The target is a DUF1573 domain-containing protein from an unclassified Flavobacterium. Its site combines strands with adjoining loops and is engaged by a nanobody (VHH) of 115 residues.

Target sequence: MIKRYYITCCLVLTLMSCNSDLTKHKTNIEIQDNNRHYSPILYEQMIELVYKIKNTGKAPLVISDIFTSCACIVINDGTTKMIPIGKEGFIRLSYTASMNIGYAKHHISIFGNFEDNEPRELIFDIHIVPSQLLIKDYEDVFREENLKKGGLKTFIDGDESHKGYYVDE

Starting nanobody: EVQLVESGGGLVQAGESLRLSCAASGSISSDNNMGWYRQPPGKQREGVAAISSKGKTVYAESVKGRFAISKANAKNTVYLQMNSLRPEDTAVYYCKVWDGDDSYWGQGTQVTVSS

Backbone model:
Amino acid sequence: MIKRYYITCCLVLTLMSCNSDLTKHKTNIEIQDNNRHYSPILYEQMIELVYKIKNTGKAPLVISDIFTSCACIVINDGTTKMIPIGKEGFIRLSYTASMNIGYAKHHISIFGNFEDNEPRELIFDIHIVPSQLLIKDYEDVFREENLKKGGLKTFIDGDESHKGYYVDE
Amino acid sequence: EVQLVESGGGLVQAGESLRLSCAASGSISSDNNMGWYRQPPGKQREGVAAISSKGKTVYAESVKGRFAISKANAKNTVYLQMNSLRPEDTAVYYCKVWDGDDSYWGQGTQVTVSS
Repeated sequence: MIKRYYITCCLVLTLMSCNSDLTKHKTNIEIQDNNRHYSPILYEQMIELVYKIKNTGKAPLVISDIFTSCACIVINDGTTKMIPIGKEGFIRLSYTASMNIGYAKHHISIFGNFEDNEPRELIFDIHIVPSQLLIKDYEDVFREENLKKGGLKTFIDGDESHKGYYVDE
Repeated sequence: EVQLVESGGGLVQAGESLRLSCAASGSISSDNNMGWYRQPPGKQREGVAAISSKGKTVYAESVKGRFAISKANAKNTVYLQMNSLRPEDTAVYYCKVWDGDDSYWGQGTQVTVSS
């Protein structure tokens, strides 16, 4: 009598342990336009990046952490932390070119309920140009020259290319 | 509730090594991820290293090749071996553990590297 109940109880418990265990709630993603190559930017310039990701698996994606390779990368509001099955979400970033002059390659590791328990990588690279090659902020130079009673008006004049390289994202 | 206890911080000379430890106790999944973050004086907190539940490691570029993260699953303990320390590594170092939507932070341990 008791042995039959024990066996039956174990079988029912085994079936019922199908189960809120997170190992049954695994999924995967597809990252649109990964491994990006941005046009050069000035030292200390900030740009915004948006990665679109699609949940291609069989469970909702829950992002548990986003690890950046550099403090120069900040995760912005509007980043999607939970993505329903078959839906798209966004990872929104700000990048400030405050580290090295020259080539930089960055990785952002997304931790979540992925099928292999491994993080997924967002990747981009960019070339950082020293400010001495371009006027970094012509308002500052203009303000300095006004304090000195004018002078270098011609170098603050003209081409807007010094500030308008990146307008979206 | 999960509690994190960091140890191993201190004052060292440039070029020396330290080993940080963080022991997690309480109700935590065996599929947890663990990591180290730091906050330098007057700066925002930044990631240093993380280790996934399956043992994959990620590092900040500024510490790659000098720091090594490891995890003792039986003890729910994460370690950070910090070699070839530089004054720029001076910070409060925080342990973090997370799984699913839950995350927990340690109180922090001071690391000071003098030239």

Numbering is sequential along each chain and follows no antibody scheme. All structures, and all gains, losses and ties, are computed rather than measured.

At the start, binder Y37, A50 and V58 surround target F67, binder N33 and W98 lie against target F111, and binder Y37 and K96 make polar contacts with target D65.

Design 1 substitutes N to Y at position 33 in CDR1, where the asparagine rests on target F111. The predicted effect on binding is detrimental. No reliable pose emerges, so crowding by the larger ring is only a possibility.

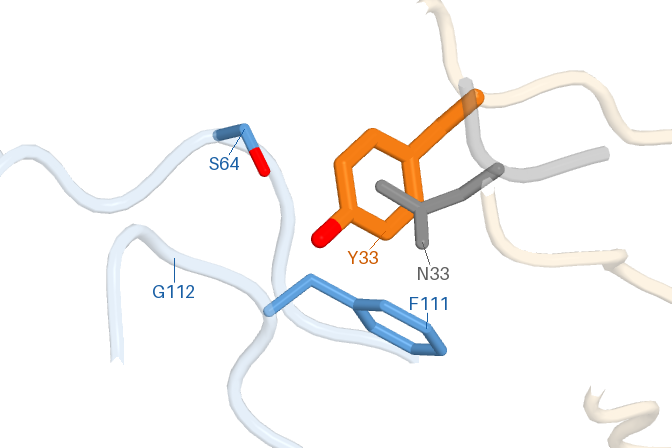
N to Y at position 33 near target S64, F111 and G112, with the old side chain gray, the new one orange and target residues blue. Dashes in these pictures mark polar contacts in a single prediction; the text counts only contacts that most of the models share.

Design 2 substitutes K to R at position 56 in CDR2, where the lysine lies against target P119. Predicted affinity declines from the running best. The complex cannot be modelled with confidence, but positive charge alone appears insufficient here.

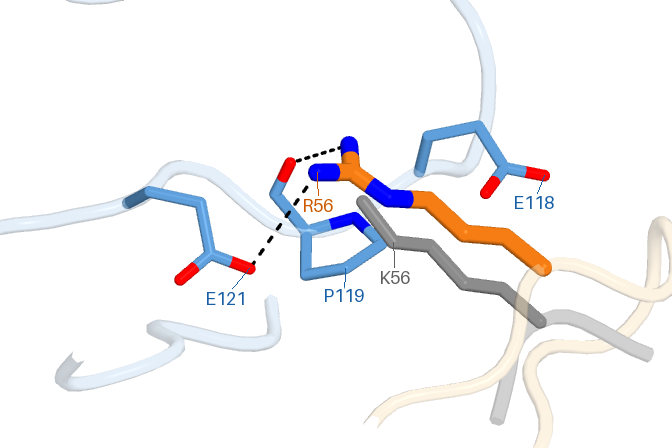
K to R at position 56, with target E118, P119 and E121.

Design 3 substitutes S to M at position 52 in CDR2, where the serine grazes target F111, N117, E118 and P119. Computed affinity is severely compromised. The pose is uncertain, although methionine may be too long for this space.

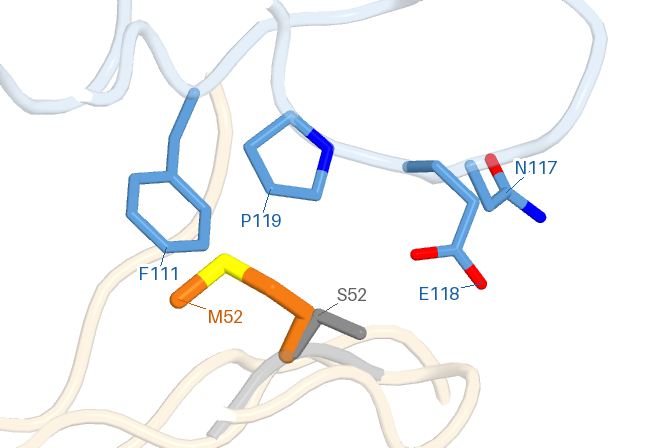
S to M at position 52, overlaid on the earlier pose, with target F111, N117, E118 and P119.

Design 4 substitutes D to S at position 101 in CDR3, where the aspartate just reaches target V62. This binder is predicted to outperform the running best and replaces it. Serine keeps that marginal contact, while binder E61 gains packing against target S69. Removing the charge may help the binder settle, but the local contacts show no cause.

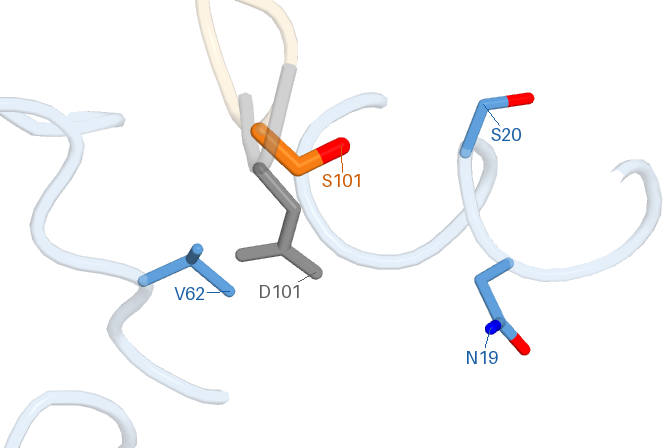
D to S at position 101, with target N19, S20 and V62.

Design 5 substitutes S to D at position 53 in CDR2, where the serine brushes target N117. Judged against the running best, the modelled effect on binding is a large reduction. Aspartate packs more closely against N117, perhaps at the cost of crowding or of stripping water from a polar group.

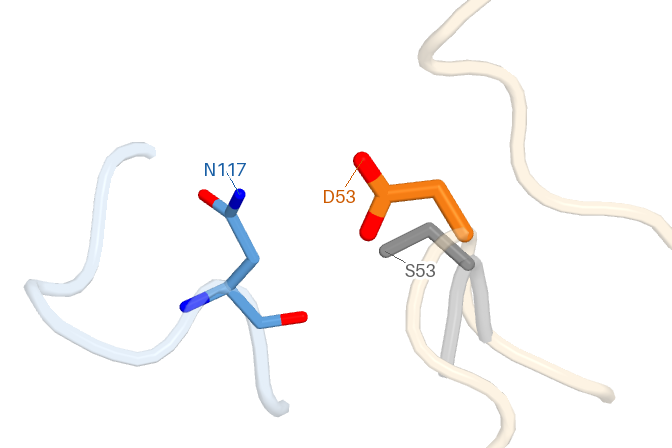
S to D at position 53, with target N117.

Design 6 substitutes S to E at position 103 in CDR3, where the serine has no persistent target contact. Predicted binding is stronger than for the running best, and the substitution is carried forward. Glutamate also lacks a stable partner, so any benefit is presumably indirect, through loop shape or longer-range electrostatics.

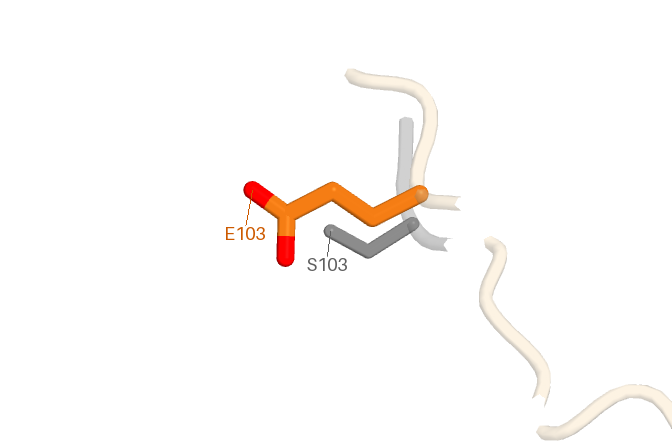
S to E at position 103, with no target residue close enough to draw.

Design 7 substitutes S to G at position 101, where the serine now has no lasting contact with the target. The expected effect on binding is unfavorable, so serine stays. Glycine adds no contact. Serine may suit this loop because it avoids both aspartate's charge and glycine's flexibility.

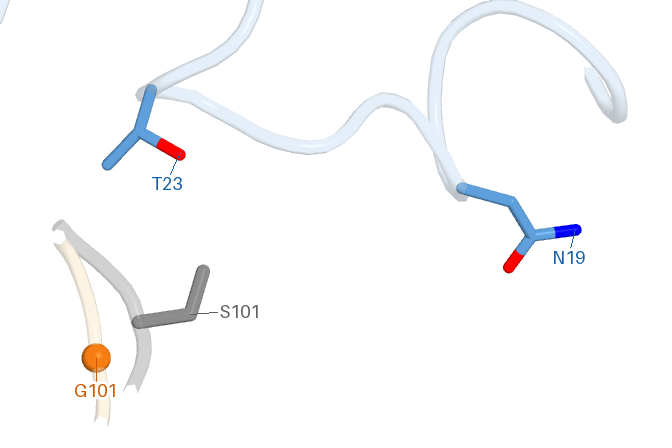
S to G at position 101, with target N19 and T23.

Design 8 substitutes D to Q at position 99 in CDR3, where the aspartate lightly touches target S64. Computed affinity falls below that of the running best. Glutamine holds no steady contact, and the loss of so faint an interaction suggests that aspartate matters mainly for its charge or for loop shape.

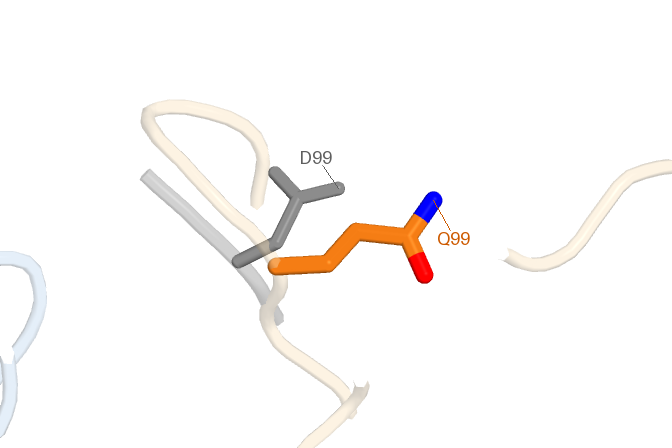
D to Q at position 99, with no target residue in drawing range.

Design 9 substitutes S to N at position 53, where the serine skims target N117. Predicted affinity is heavily compromised, although asparagine touches N117 just as lightly. Since the similarly sized aspartate also fares badly, bulk is a likelier cause than charge.

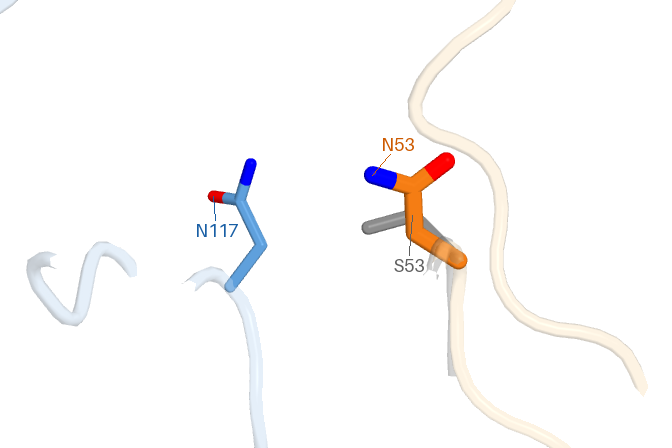
S to N at position 53, with target N117.

Design 10 substitutes K to L at position 56, where the lysine now lies along target E118 and P119. This binder is predicted to underperform the running best by a wide margin. Leucine retains P119 but loses E118, and a branched hydrocarbon probably suits this acidic stretch poorly.

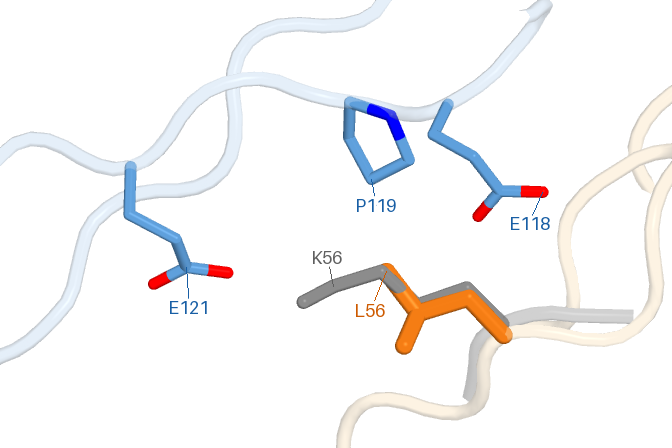
K to L at position 56, with target E118, P119 and E121.

Design 11 substitutes N to L at position 33, where the asparagine sits against target F111. Relative to the running best, the computed effect on binding is a steep reduction. Leucine still meets F111, but the pose shifts, and binder K54, K56 and W98 lose their packing against target N117, P119 and F111, respectively. As tyrosine also fares poorly, the fit seems to depend on a compact polar residue.

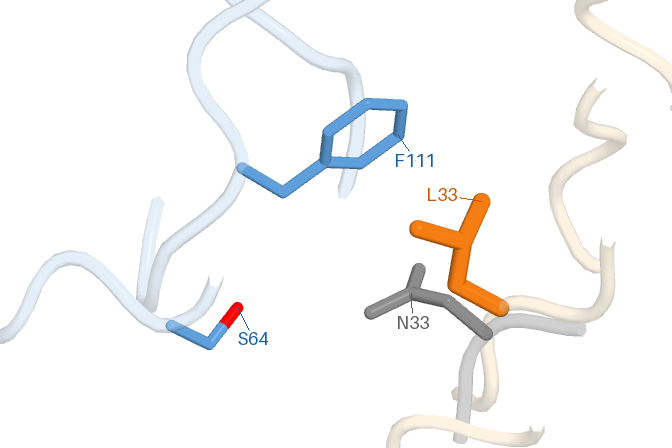
N to L at position 33, with target S64 and F111.

Design 12 substitutes K to H at position 56, where the lysine contacts target E118 and P119. Modelled binding is weaker than for the running best. The binder adopts a different pose, with histidine hydrogen-bonding to target D65 and lying against D65 and F111. Together with arginine and leucine, this suggests a need for lysine's particular combination of slim shape and charge.

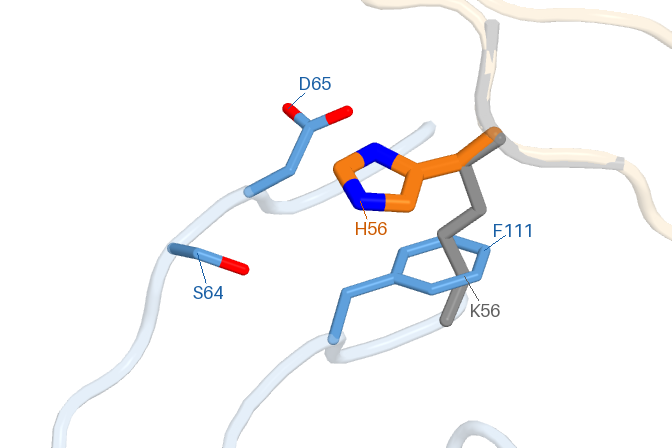
K to H at position 56, with the old binder overlaid on the new pose beside target S64, D65 and F111.

Design 13 substitutes V to I at position 58 in CDR2, where the valine rests on target F67. The predicted effect on binding is about neutral, and valine is retained. Isoleucine reaches both F67 and F111, so there is apparently room for its extra carbon but little reward.

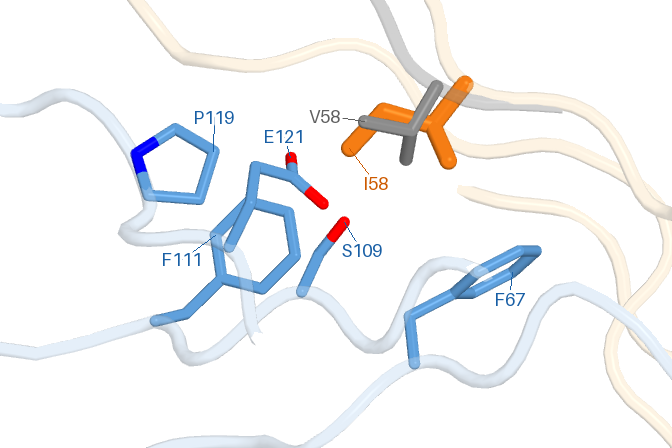
V to I at position 58, with target residues including F67, S109 and F111.

Design 14 substitutes S to G at position 52, where the serine lightly contacts target F111, N117 and P119. Expected affinity declines sharply from the running best. Glycine keeps only a glancing contact with F111. With methionine also disfavored, the position seems to need a small side chain, possibly the hydroxyl itself.

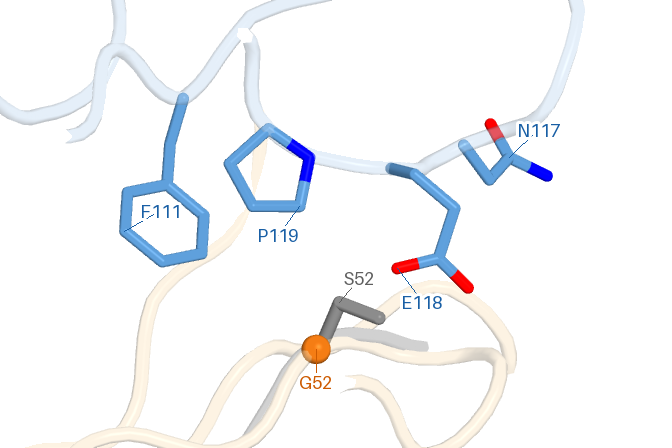
S to G at position 52, with target F111, N117, E118 and P119.

Design 15 substitutes K to R at position 96 in CDR3, where the lysine forms a salt bridge with target D65. Modelled affinity is greatly compromised. Arginine preserves the bridge and binder V58 gains contact with target F111, so the contacts do not explain the loss. The broader guanidinium group may fit less well.

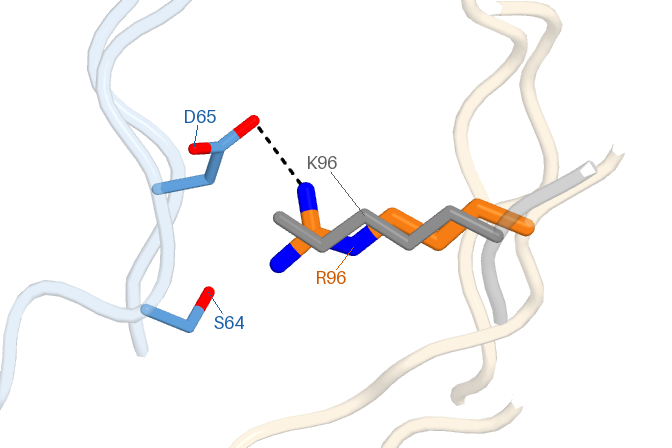
K to R at position 96, with target S64 and D65.

Design 16 substitutes D to N at position 31 in CDR1, where the aspartate forms a salt bridge with target K26 and a hydrogen bond with target N117. This binder is predicted to fall far short of the running best. Asparagine keeps the hydrogen bond but loses the bridge. Because the two residues are so alike in shape, the missing charge is the likely cause.

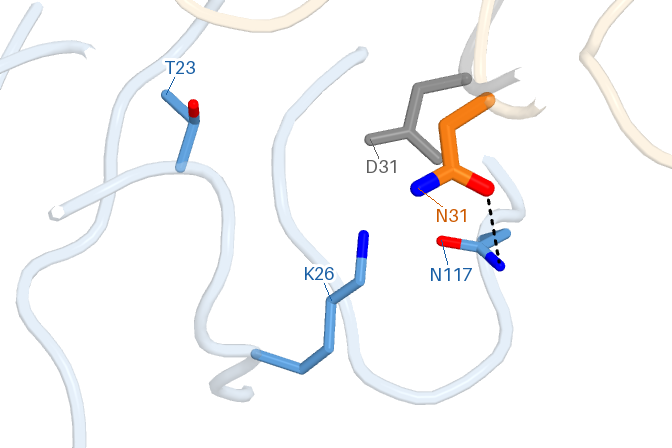
D to N at position 31, with target T23, K26 and N117.

Design 17 substitutes G to D at position 100 in CDR3, where the glycine grazes target V62 and S64. Judged against the running best, the predicted effect on binding is an improvement, and the substitution is kept. Aspartate lies against target T23 and N113 and forms a salt bridge with target K26, which probably gives the loop an additional anchor.

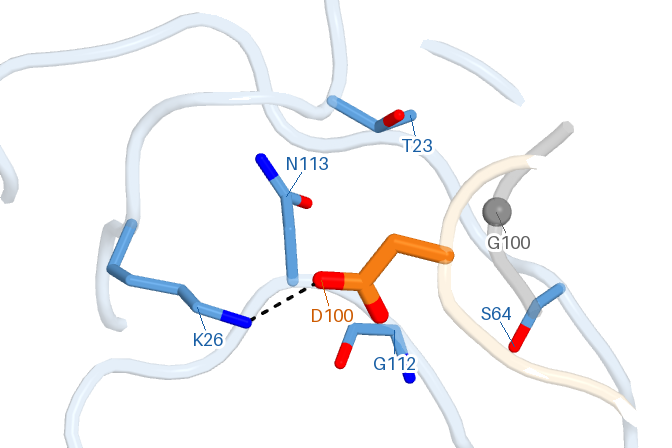
G to D at position 100, with target residues including T23, K26 and N113.

Design 18 substitutes D to E at position 99, where the aspartate just reaches target S64. Computed binding is much weaker than for the running best. Glutamate keeps the charge but, like glutamine, makes no lasting contact. Both are longer than aspartate, whose short side chain may help shape the loop.

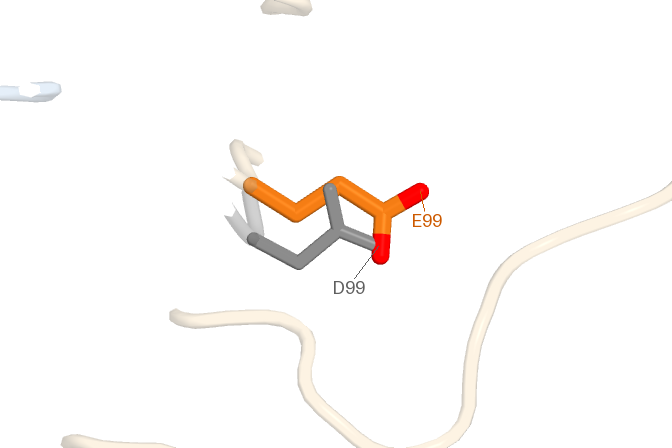
D to E at position 99, with no target residue near enough to show.

The overall best is design 17, which combines D to S at position 101, S to E at position 103 and G to D at position 100. It is predicted to bind far better than the starting nanobody, and its interface is modelled with confidence.

Final nanobody: EVQLVESGGGLVQAGESLRLSCAASGSISSDNNMGWYRQPPGKQREGVAAISSKGKTVYAESVKGRFAISKANAKNTVYLQMNSLRPEDTAVYYCKVWDDSDEYWGQGTQVTVSS

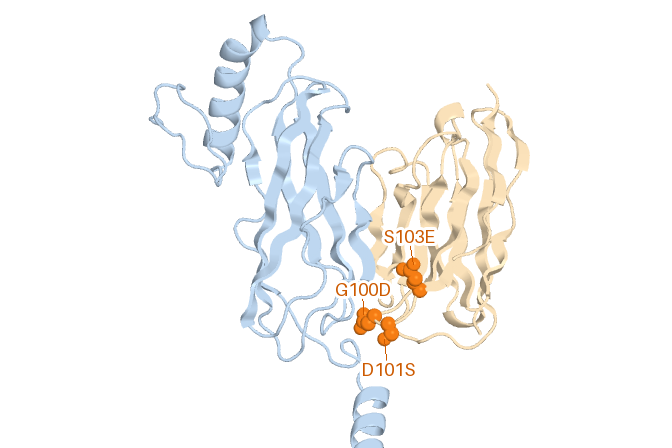
The final complex, with the target pale blue, the binder pale orange and side chains that differ from the start as orange spheres.

The predictions favor a binder that covers target F67 with small or medium nonpolar residues (A50, and valine or isoleucine at 58) and target F111 with N33 and W98. Target D65 takes a hydrogen bond from binder Y37 and a salt bridge from binder K96, while framework E46 and E61 meet target A71 and the S69 backbone. In CDR2, small serines are preferred at 52 and 53, and lysine at 56; in the final model, S52 hydrogen-bonds to target E118 and K56 pairs with target E121. Near target K26, the preference is for aspartate at binder positions 31 and 100. CDR3 also does best with D99, E103 and S101, the last of which ends up hydrogen-bonded to target D21 and T23.

The predictions disfavor bulkier residues at binder positions 33, 52 and 53, glycine at 52 or 101, loss of charge at 31, and leucine or histidine at 56. They also disfavor the charge-preserving substitutions K to R at position 56 or 96 and D to E at position 99, which suggests that side-chain length and shape matter here alongside charge.